Scientist: The target is the bacterial FeS assembly protein IscX: MELKWDQAEEIAEVLAENHPGLNPLQARFTDLRQWVIDLDEFGDEPSAASEGKLEAIQMAWHELYKENGGE

The starting design is a 78-residue minibinder: MSEEERKAEKLKTAKEPLNIARNYYELALENPPTDEGLKRMKELKEAYGQEDPEIKKEFEELIKEYEKLLKEYKEKNQ

Co-folded model of the target and the binder:
Amino acid sequence: MELKWDQAEEIAEVLAENHPGLNPLQARFTDLRQWVIDLDEFGDEPSAASEGKLEAIQMAWHELYKENGGE
Amino acid sequence: MSEEERKAEKLKTAKEPLNIARNYYELALENPPTDEGLKRMKELKEAYGQEDPEIKKEFEELIKEYEKLLKEYKEKNQ
């Protein structure tokens, strides 16, 4: 399965698994972008990351963080 | 709901929106800034950056730098 930048919820699930306990709202967009690009499942253009897409991923990941007992 | 819990929650949430605003600025160093990004940073400051003077100052500095980059980009792209 190839993940695209606009699949924020699917990407967030993988990031939450790879970074347990990390508060996503403290992640830098530049780190977030790199972590997505480095996913084996990732199949989009690295340069197509935009502010809005990265924030959407971060917010979806934060929802998972909260569901898992995060702050 | 205790007043101490509300104060702690406000401080925590103010740092998190500040990190989002910082993210907008840092990304603007590599990608074109946008009017939407500037609007978002200002919204975060207004909602979360009014209570702690250090946080408010940091928001203002980030917004100023982002706005500078946005003006430079617009002049380049007319």

How does it sit on the target?

Colleague: Mostly through its first helix. Binder Tyr24 and Leu27 lie against target Phe29 and Glu51, while binder Tyr24 and, from the second helix, Arg40 engage target Glu55. Binder Thr34 and Tyr66 hydrogen-bond to target Glu51. All the structures and binding outcomes here are computational estimates, with no measurement behind them.

Scientist: The first candidate is Tyr24→Lys. The tyrosine rests against target Phe29, Glu51 and Glu55 and hydrogen-bonds to Glu55. What happens?

Colleague: It is predicted to weaken binding greatly, and no reliable pose emerges. Lysine's charge complements the glutamates, but apparently cannot replace the ring and its hydroxyl.

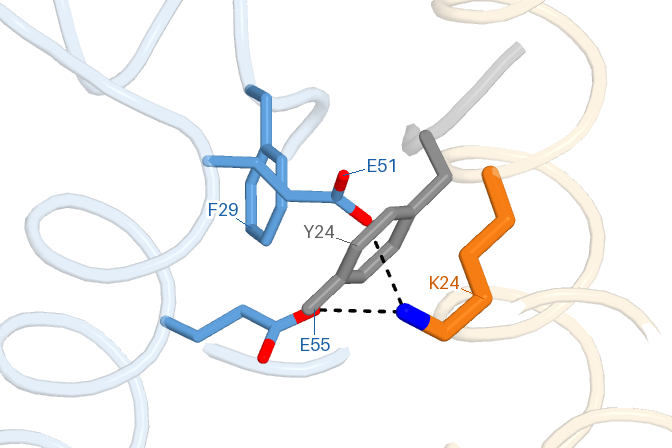
Tyr24→Lys beside target Phe29, Glu51 and Glu55, with the old side chain gray, the new one orange and target residues blue. These views use one predicted model apiece and draw its polar contacts as dashes; the discussion ignores those that don't recur across predictions.

Scientist: What about Ile20→Thr, a helical turn earlier, where the isoleucine touches target Glu55?

Colleague: Computed binding hardly moves, so isoleucine stays. Threonine still touches Glu55. Binder Asn19 gains a hydrogen bond to the backbone of target Leu25, while binder Tyr24 loses its packing against target Glu55, perhaps an even trade.

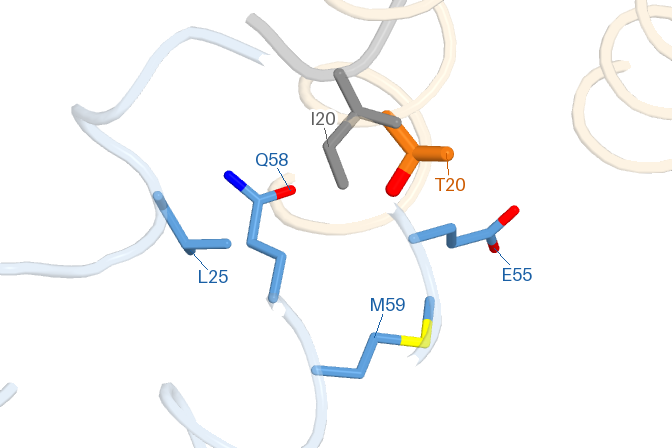
Ile20→Thr near target Leu25, Glu55, Gln58 and Met59.

Scientist: Binder Leu27 lies against target Phe29 and Glu51. How does Leu27→Phe do?

Colleague: It comes out ahead in the prediction and becomes the working design. Phenylalanine keeps those contacts and also reaches target Thr30, Arg33 and Leu54. The broader ring probably covers this patch more fully.

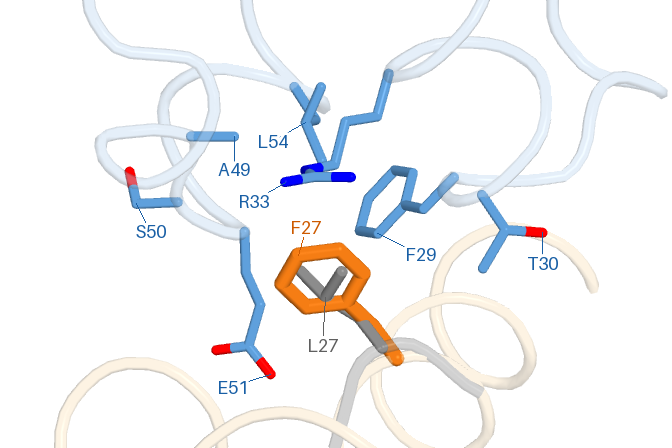
Leu27→Phe among target Phe29, Thr30, Arg33, Glu51 and Leu54.

Scientist: And Glu9→Arg, early in the first helix, where the glutamate has no lasting target contact?

Colleague: Predicted binding is about the same, and the edit is set aside. Arginine finds no steady partner either, which may be why reversing the charge matters so little.

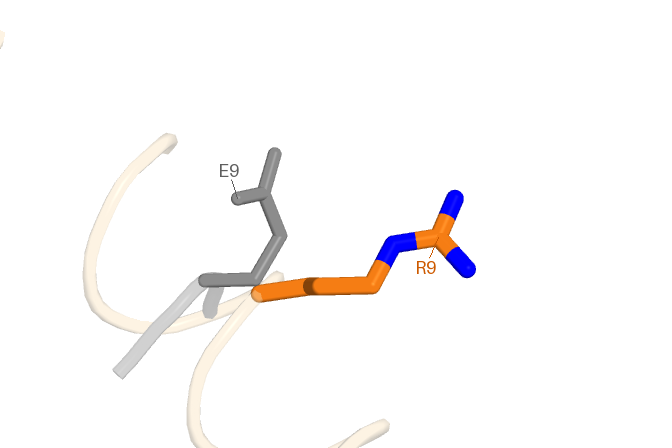
Glu9→Arg, with no target residue close enough to draw.

Scientist: Next is Ala21→Phe/Phe27→Trp. Binder Ala21 has no steady target contact, while Phe27 covers the patch around target Phe29 and Arg33.

Colleague: The pair comes out level in the prediction, so neither is kept. Binder Phe21 stays off the target, Trp27 adds target Ala49, and binder Asn23 gains a hydrogen bond to the backbone of target Phe29. The extra contacts bring no evident net benefit.

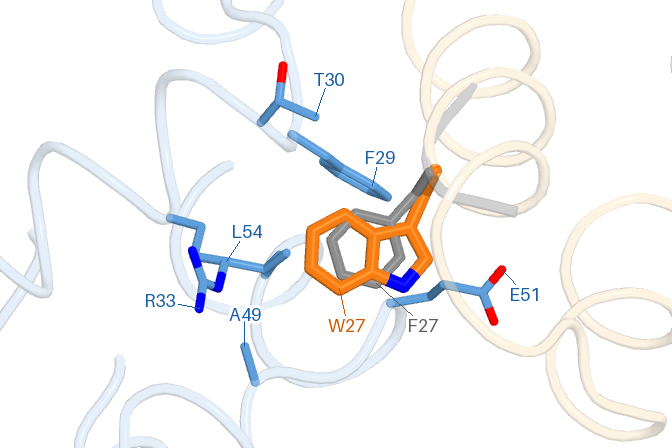
Phe27→Trp among target Phe29, Arg33, Ala49 and Leu54.

Scientist: What of Glu16→Arg/Gly37→Arg? Binder Glu16 leans on target Leu25, and Gly37, in the second helix, just grazes target Glu51.

Colleague: Computed binding goes down sharply, and both edits are dropped. There is no dependable pose to inspect. Arginine might be too bulky for the space glycine occupies, but this candidate cannot separate the two edits.

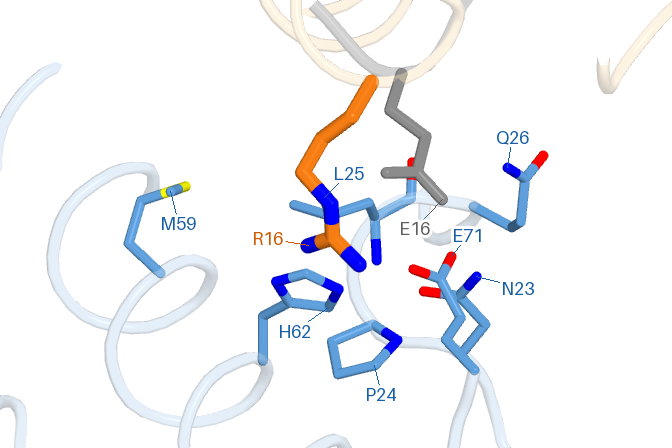
Glu16→Arg laid onto the earlier design's pose, near target Asn23, Leu25, Met59 and His62.

Scientist: Leu18→Ala shortens a first-helix residue that makes no regular contact with the target. Does it matter?

Colleague: Not noticeably for predicted binding, so leucine remains. Alanine also stays clear of the target, though binder Asn23 again picks up the backbone of target Phe29. The larger side chain seems dispensable for the interface.

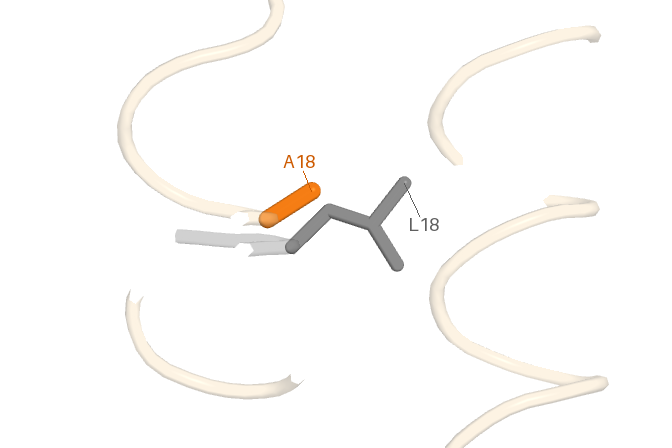
Leu18→Ala, with no target residue within drawing range.

Scientist: How about Tyr24→Met, replacing the ring that meets target Phe29, Glu51 and Glu55?

Colleague: That is predicted to destabilize the complex severely, leaving no trustworthy pose. Tyrosine stays. Methionine is hydrophobic but has neither a flat ring nor a hydroxyl, so greasiness alone appears insufficient here.

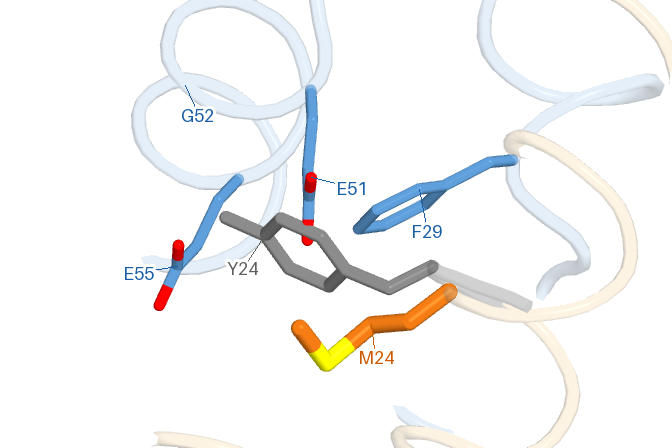
Tyr24→Met beside target Phe29, Glu51, Gly52 and Glu55.

Scientist: Glu16→Gln removes the charge from the binder residue resting on target Leu25. What follows?

Colleague: Computed binding holds steady, and the working design is unchanged. Glutamine keeps the Leu25 contact and both touches and hydrogen-bonds to target His62. That bond may be worth little more than the bonds to water it replaces.

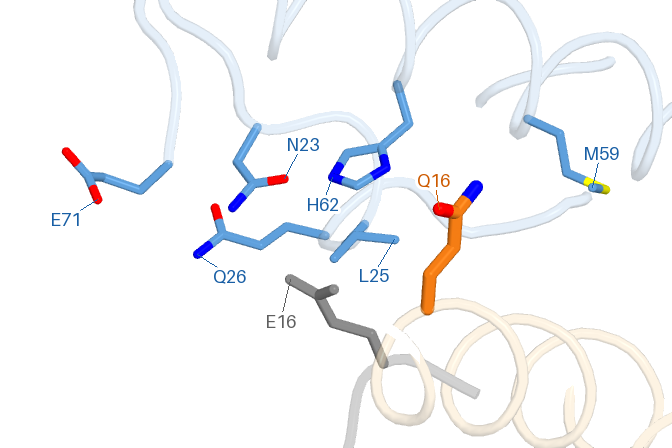
Glu16→Gln near target Asn23, Leu25, Met59 and His62.

Scientist: And Phe27→Asp? The ring currently contacts target Phe29, Thr30, Arg33, Glu51 and Leu54.

Colleague: It comes out behind in the prediction and is discarded. Aspartate still touches target Phe29 and forms a salt bridge with Arg33, but gives up the other packing and puts a negative charge near target Glu51. Those costs probably outweigh the bridge.

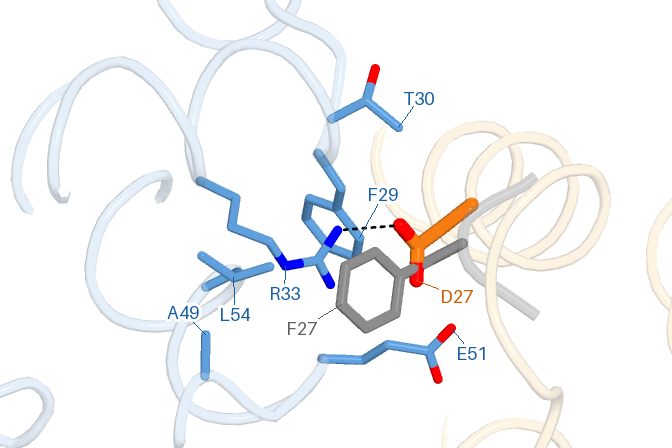
Phe27→Asp among target Phe29, Arg33, Glu51 and Leu54.

Scientist: What does Glu16→Lys do, reversing the charge next to target Leu25?

Colleague: It leaves predicted binding much as it was, so glutamate stays. Lysine touches target Leu25, Met59 and His62 but sits near the like-charged target Lys66, effects that may cancel. This tolerance of a positive charge suggests, without proving, that Gly37→Arg was the trouble in the double-arginine candidate.

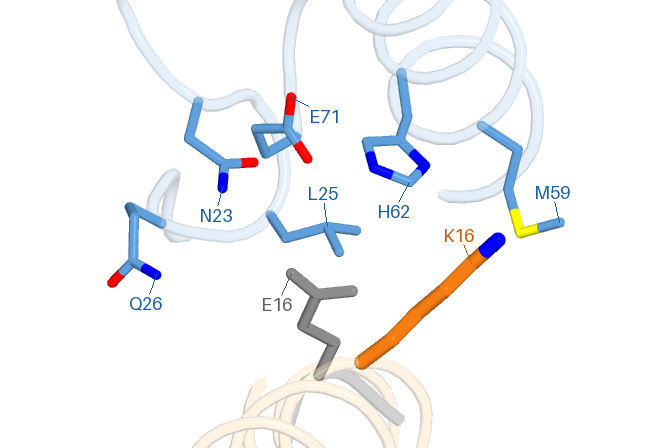
Glu16→Lys near target Leu25, Met59 and His62.

Scientist: Binder Pro17 sits within the first helix, without a steady target contact. How does Pro17→His fare?

Colleague: It is predicted to strengthen binding greatly and joins the working design. Histidine only brushes target Met59, so direct contacts don't explain the size of the gain. Proline lacks the backbone NH that helical hydrogen bonding needs, and replacing it may steady the binding helix.

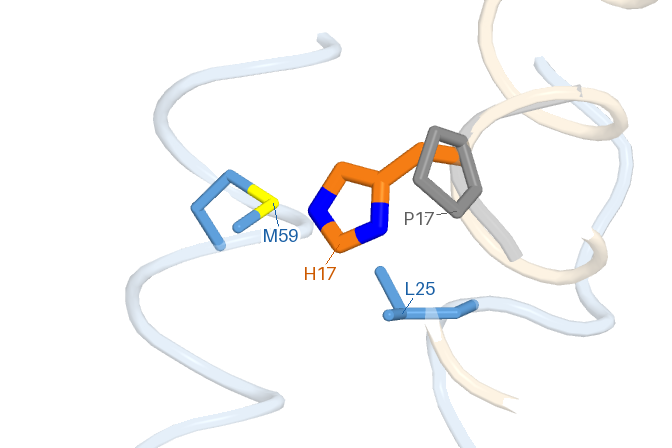
Pro17→His near target Leu25 and Met59.

Scientist: Now Glu9→Arg/Phe27→Trp. Binder Glu9 still has no steady partner, and Phe27 now touches target Phe29, Arg33, Glu51 and Leu54.

Colleague: Computed binding goes up, and both edits carry forward. Binder Arg9 makes no lasting contact, while Trp27 keeps the old contacts and adds target Thr30 and Ala49. The larger ring is a plausible cause, but neither edit is isolated in this background, and each appeared earlier in a candidate that came out level.

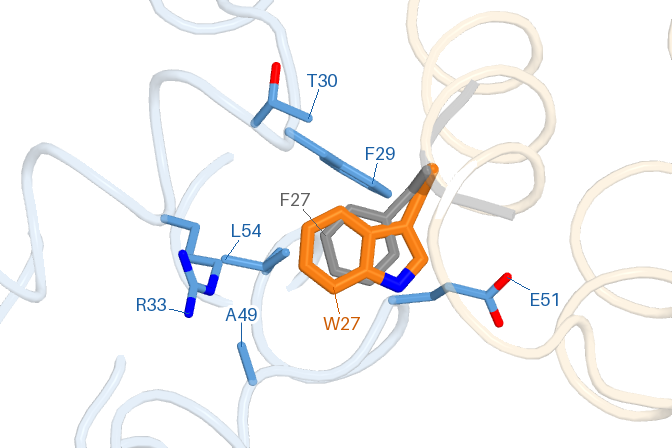
Phe27→Trp among target Phe29, Thr30, Arg33, Ala49, Glu51 and Leu54.

Scientist: What about Pro33→Asn? This proline, in the loop after the first helix, lightly touches target Glu51.

Colleague: The edit is predicted to destabilize the complex, so proline stays. Asparagine's contact is just as faint, and neighboring binder Thr34 loses its hydrogen bond to target Glu51. Here proline's rigidity may hold the loop in position for that bond.

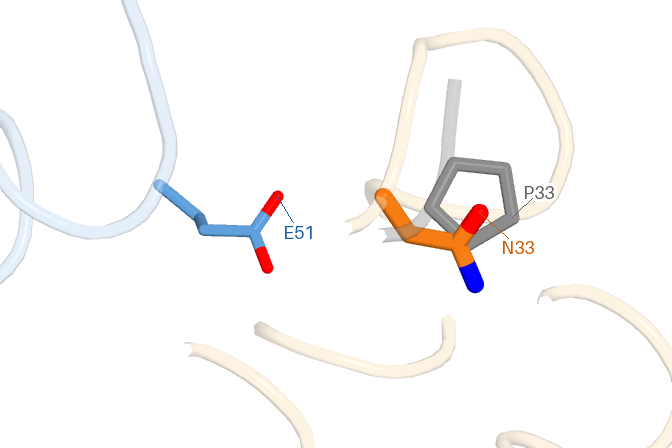
Pro33→Asn beside target Glu51.

Scientist: Binder Trp27 spans target Phe29, Thr30, Arg33, Ala49, Glu51 and Leu54. What happens with Trp27→Ile?

Colleague: Computed binding goes down, and tryptophan is retained. Isoleucine no longer reaches target Arg33 or Ala49. That arginine instead forms a salt bridge with binder Glu30 and a hydrogen bond with binder Asn31, which apparently do not make up for losing a broad aromatic face.

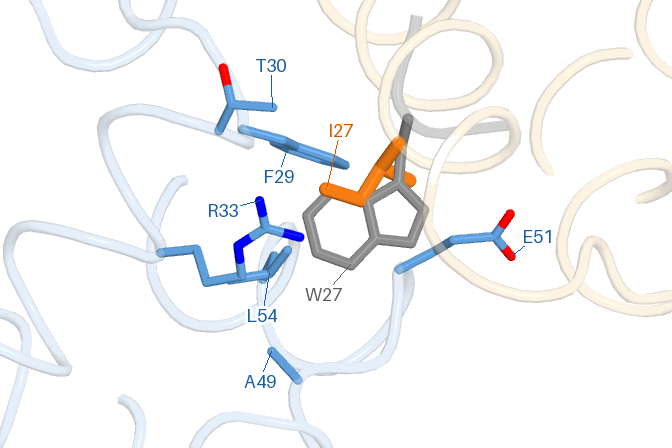
Trp27→Ile among target Phe29, Arg33, Ala49 and Leu54.

Scientist: Consider Glu16→Ile/Tyr24→Lys. Binder Glu16 now hydrogen-bonds to target Asn23 as well as touching Leu25, and binder Tyr24 still meets target Phe29, Glu51 and Glu55.

Colleague: This candidate comes out far behind in the prediction and is dropped. Isoleucine keeps only target Leu25. Lysine forms salt bridges with both target glutamates but loses Phe29. Binder Asn23 trades packing against target Arg28 for a hydrogen bond to Gln58, and binder Thr34 loses its bond to target Glu51. Given its earlier result alone, Tyr24→Lys is the likelier cause.

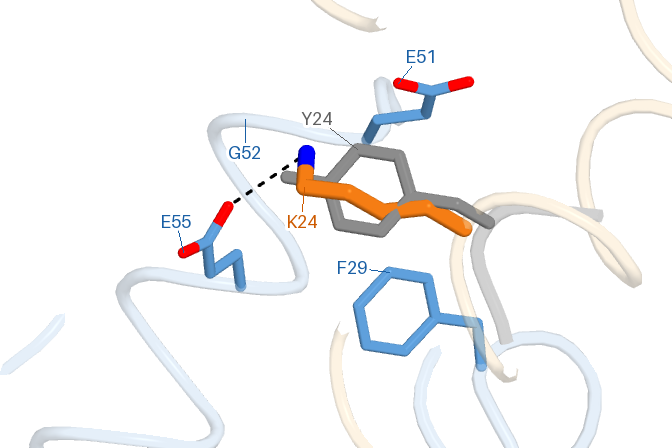
Tyr24→Lys beside target Phe29, Glu51, Gly52 and Glu55.

Scientist: And Glu16→Thr/Trp27→Lys? That changes the binder's contact with target Asn23 and Leu25, along with the ring against target Phe29 and Arg33.

Colleague: Together they are predicted to weaken binding drastically, with no credible pose, so neither is adopted. I suspect the lysine, which removes the ring and could bring a positive charge near target Arg33, but the edits are not separated.

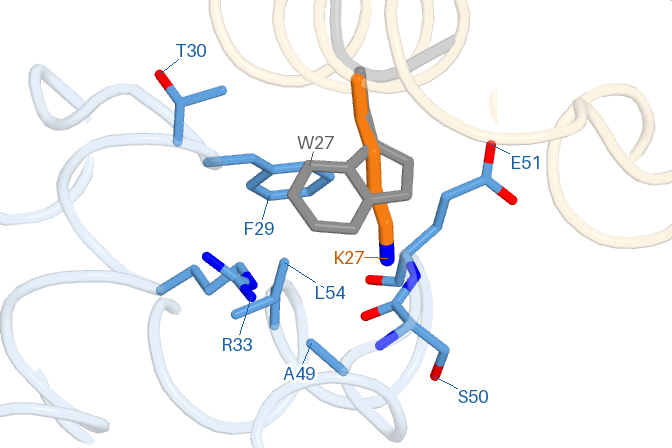
Trp27→Lys laid onto the earlier design's pose, near target Phe29, Arg33, Glu51 and Leu54.

Scientist: Binder Arg40, in the second helix, lies against target Glu55 and forms a salt bridge with it. What does Arg40→Leu do?

Colleague: Computed binding goes down steeply, so arginine stays. Leucine scarcely reaches Glu55, and binder Asn19 loses a hydrogen bond to the backbone of target Leu25. Leaving an interface glutamate without its positive partner is probably costly.

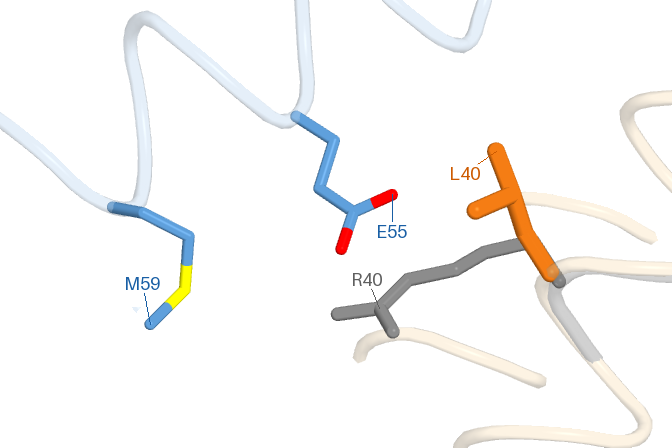
Arg40→Leu near target Glu55 and Met59.

Scientist: Which design comes out best overall?

Colleague: The one carrying Glu9→Arg/Pro17→His/Leu27→Trp relative to the start. It is predicted to bind far better than the starting design, with a confidently modelled interface. Its sequence is: MSEEERKARKLKTAKEHLNIARNYYEWALENPPTDEGLKRMKELKEAYGQEDPEIKKEFEELIKEYEKLLKEYKEKNQ

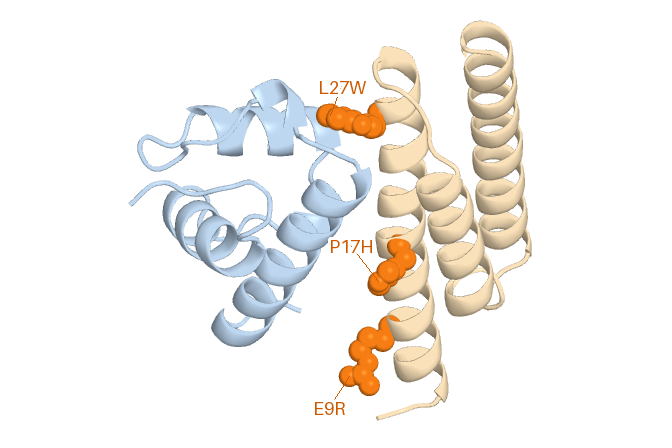
The whole final complex, with the target pale blue, the binder pale orange and side chains that differ from the start as orange spheres.

Scientist: So what does this target want from a binder?

Colleague: The predictions favor aromatic packing around target Phe29, together with polar partners for target Glu51 and Glu55. On the binder, that means a large ring at position 27, tyrosine at 24 for both packing and hydrogen bonding, and arginine at 40 for the salt bridge. Binder Thr34 and Tyr66 supply hydrogen bonds to target Glu51. The predictions also favor histidine over proline at binder position 17, inside the helix, but proline over asparagine at 33, in the loop.

Binder positions 9, 16, 18 and 20 tolerate the single edits tried. What the predictions disfavor is replacing either aromatic residue with an aliphatic or charged one, even when a salt bridge results, removing the positive partner of target Glu55, and possibly putting a bulky residue at binder position 37.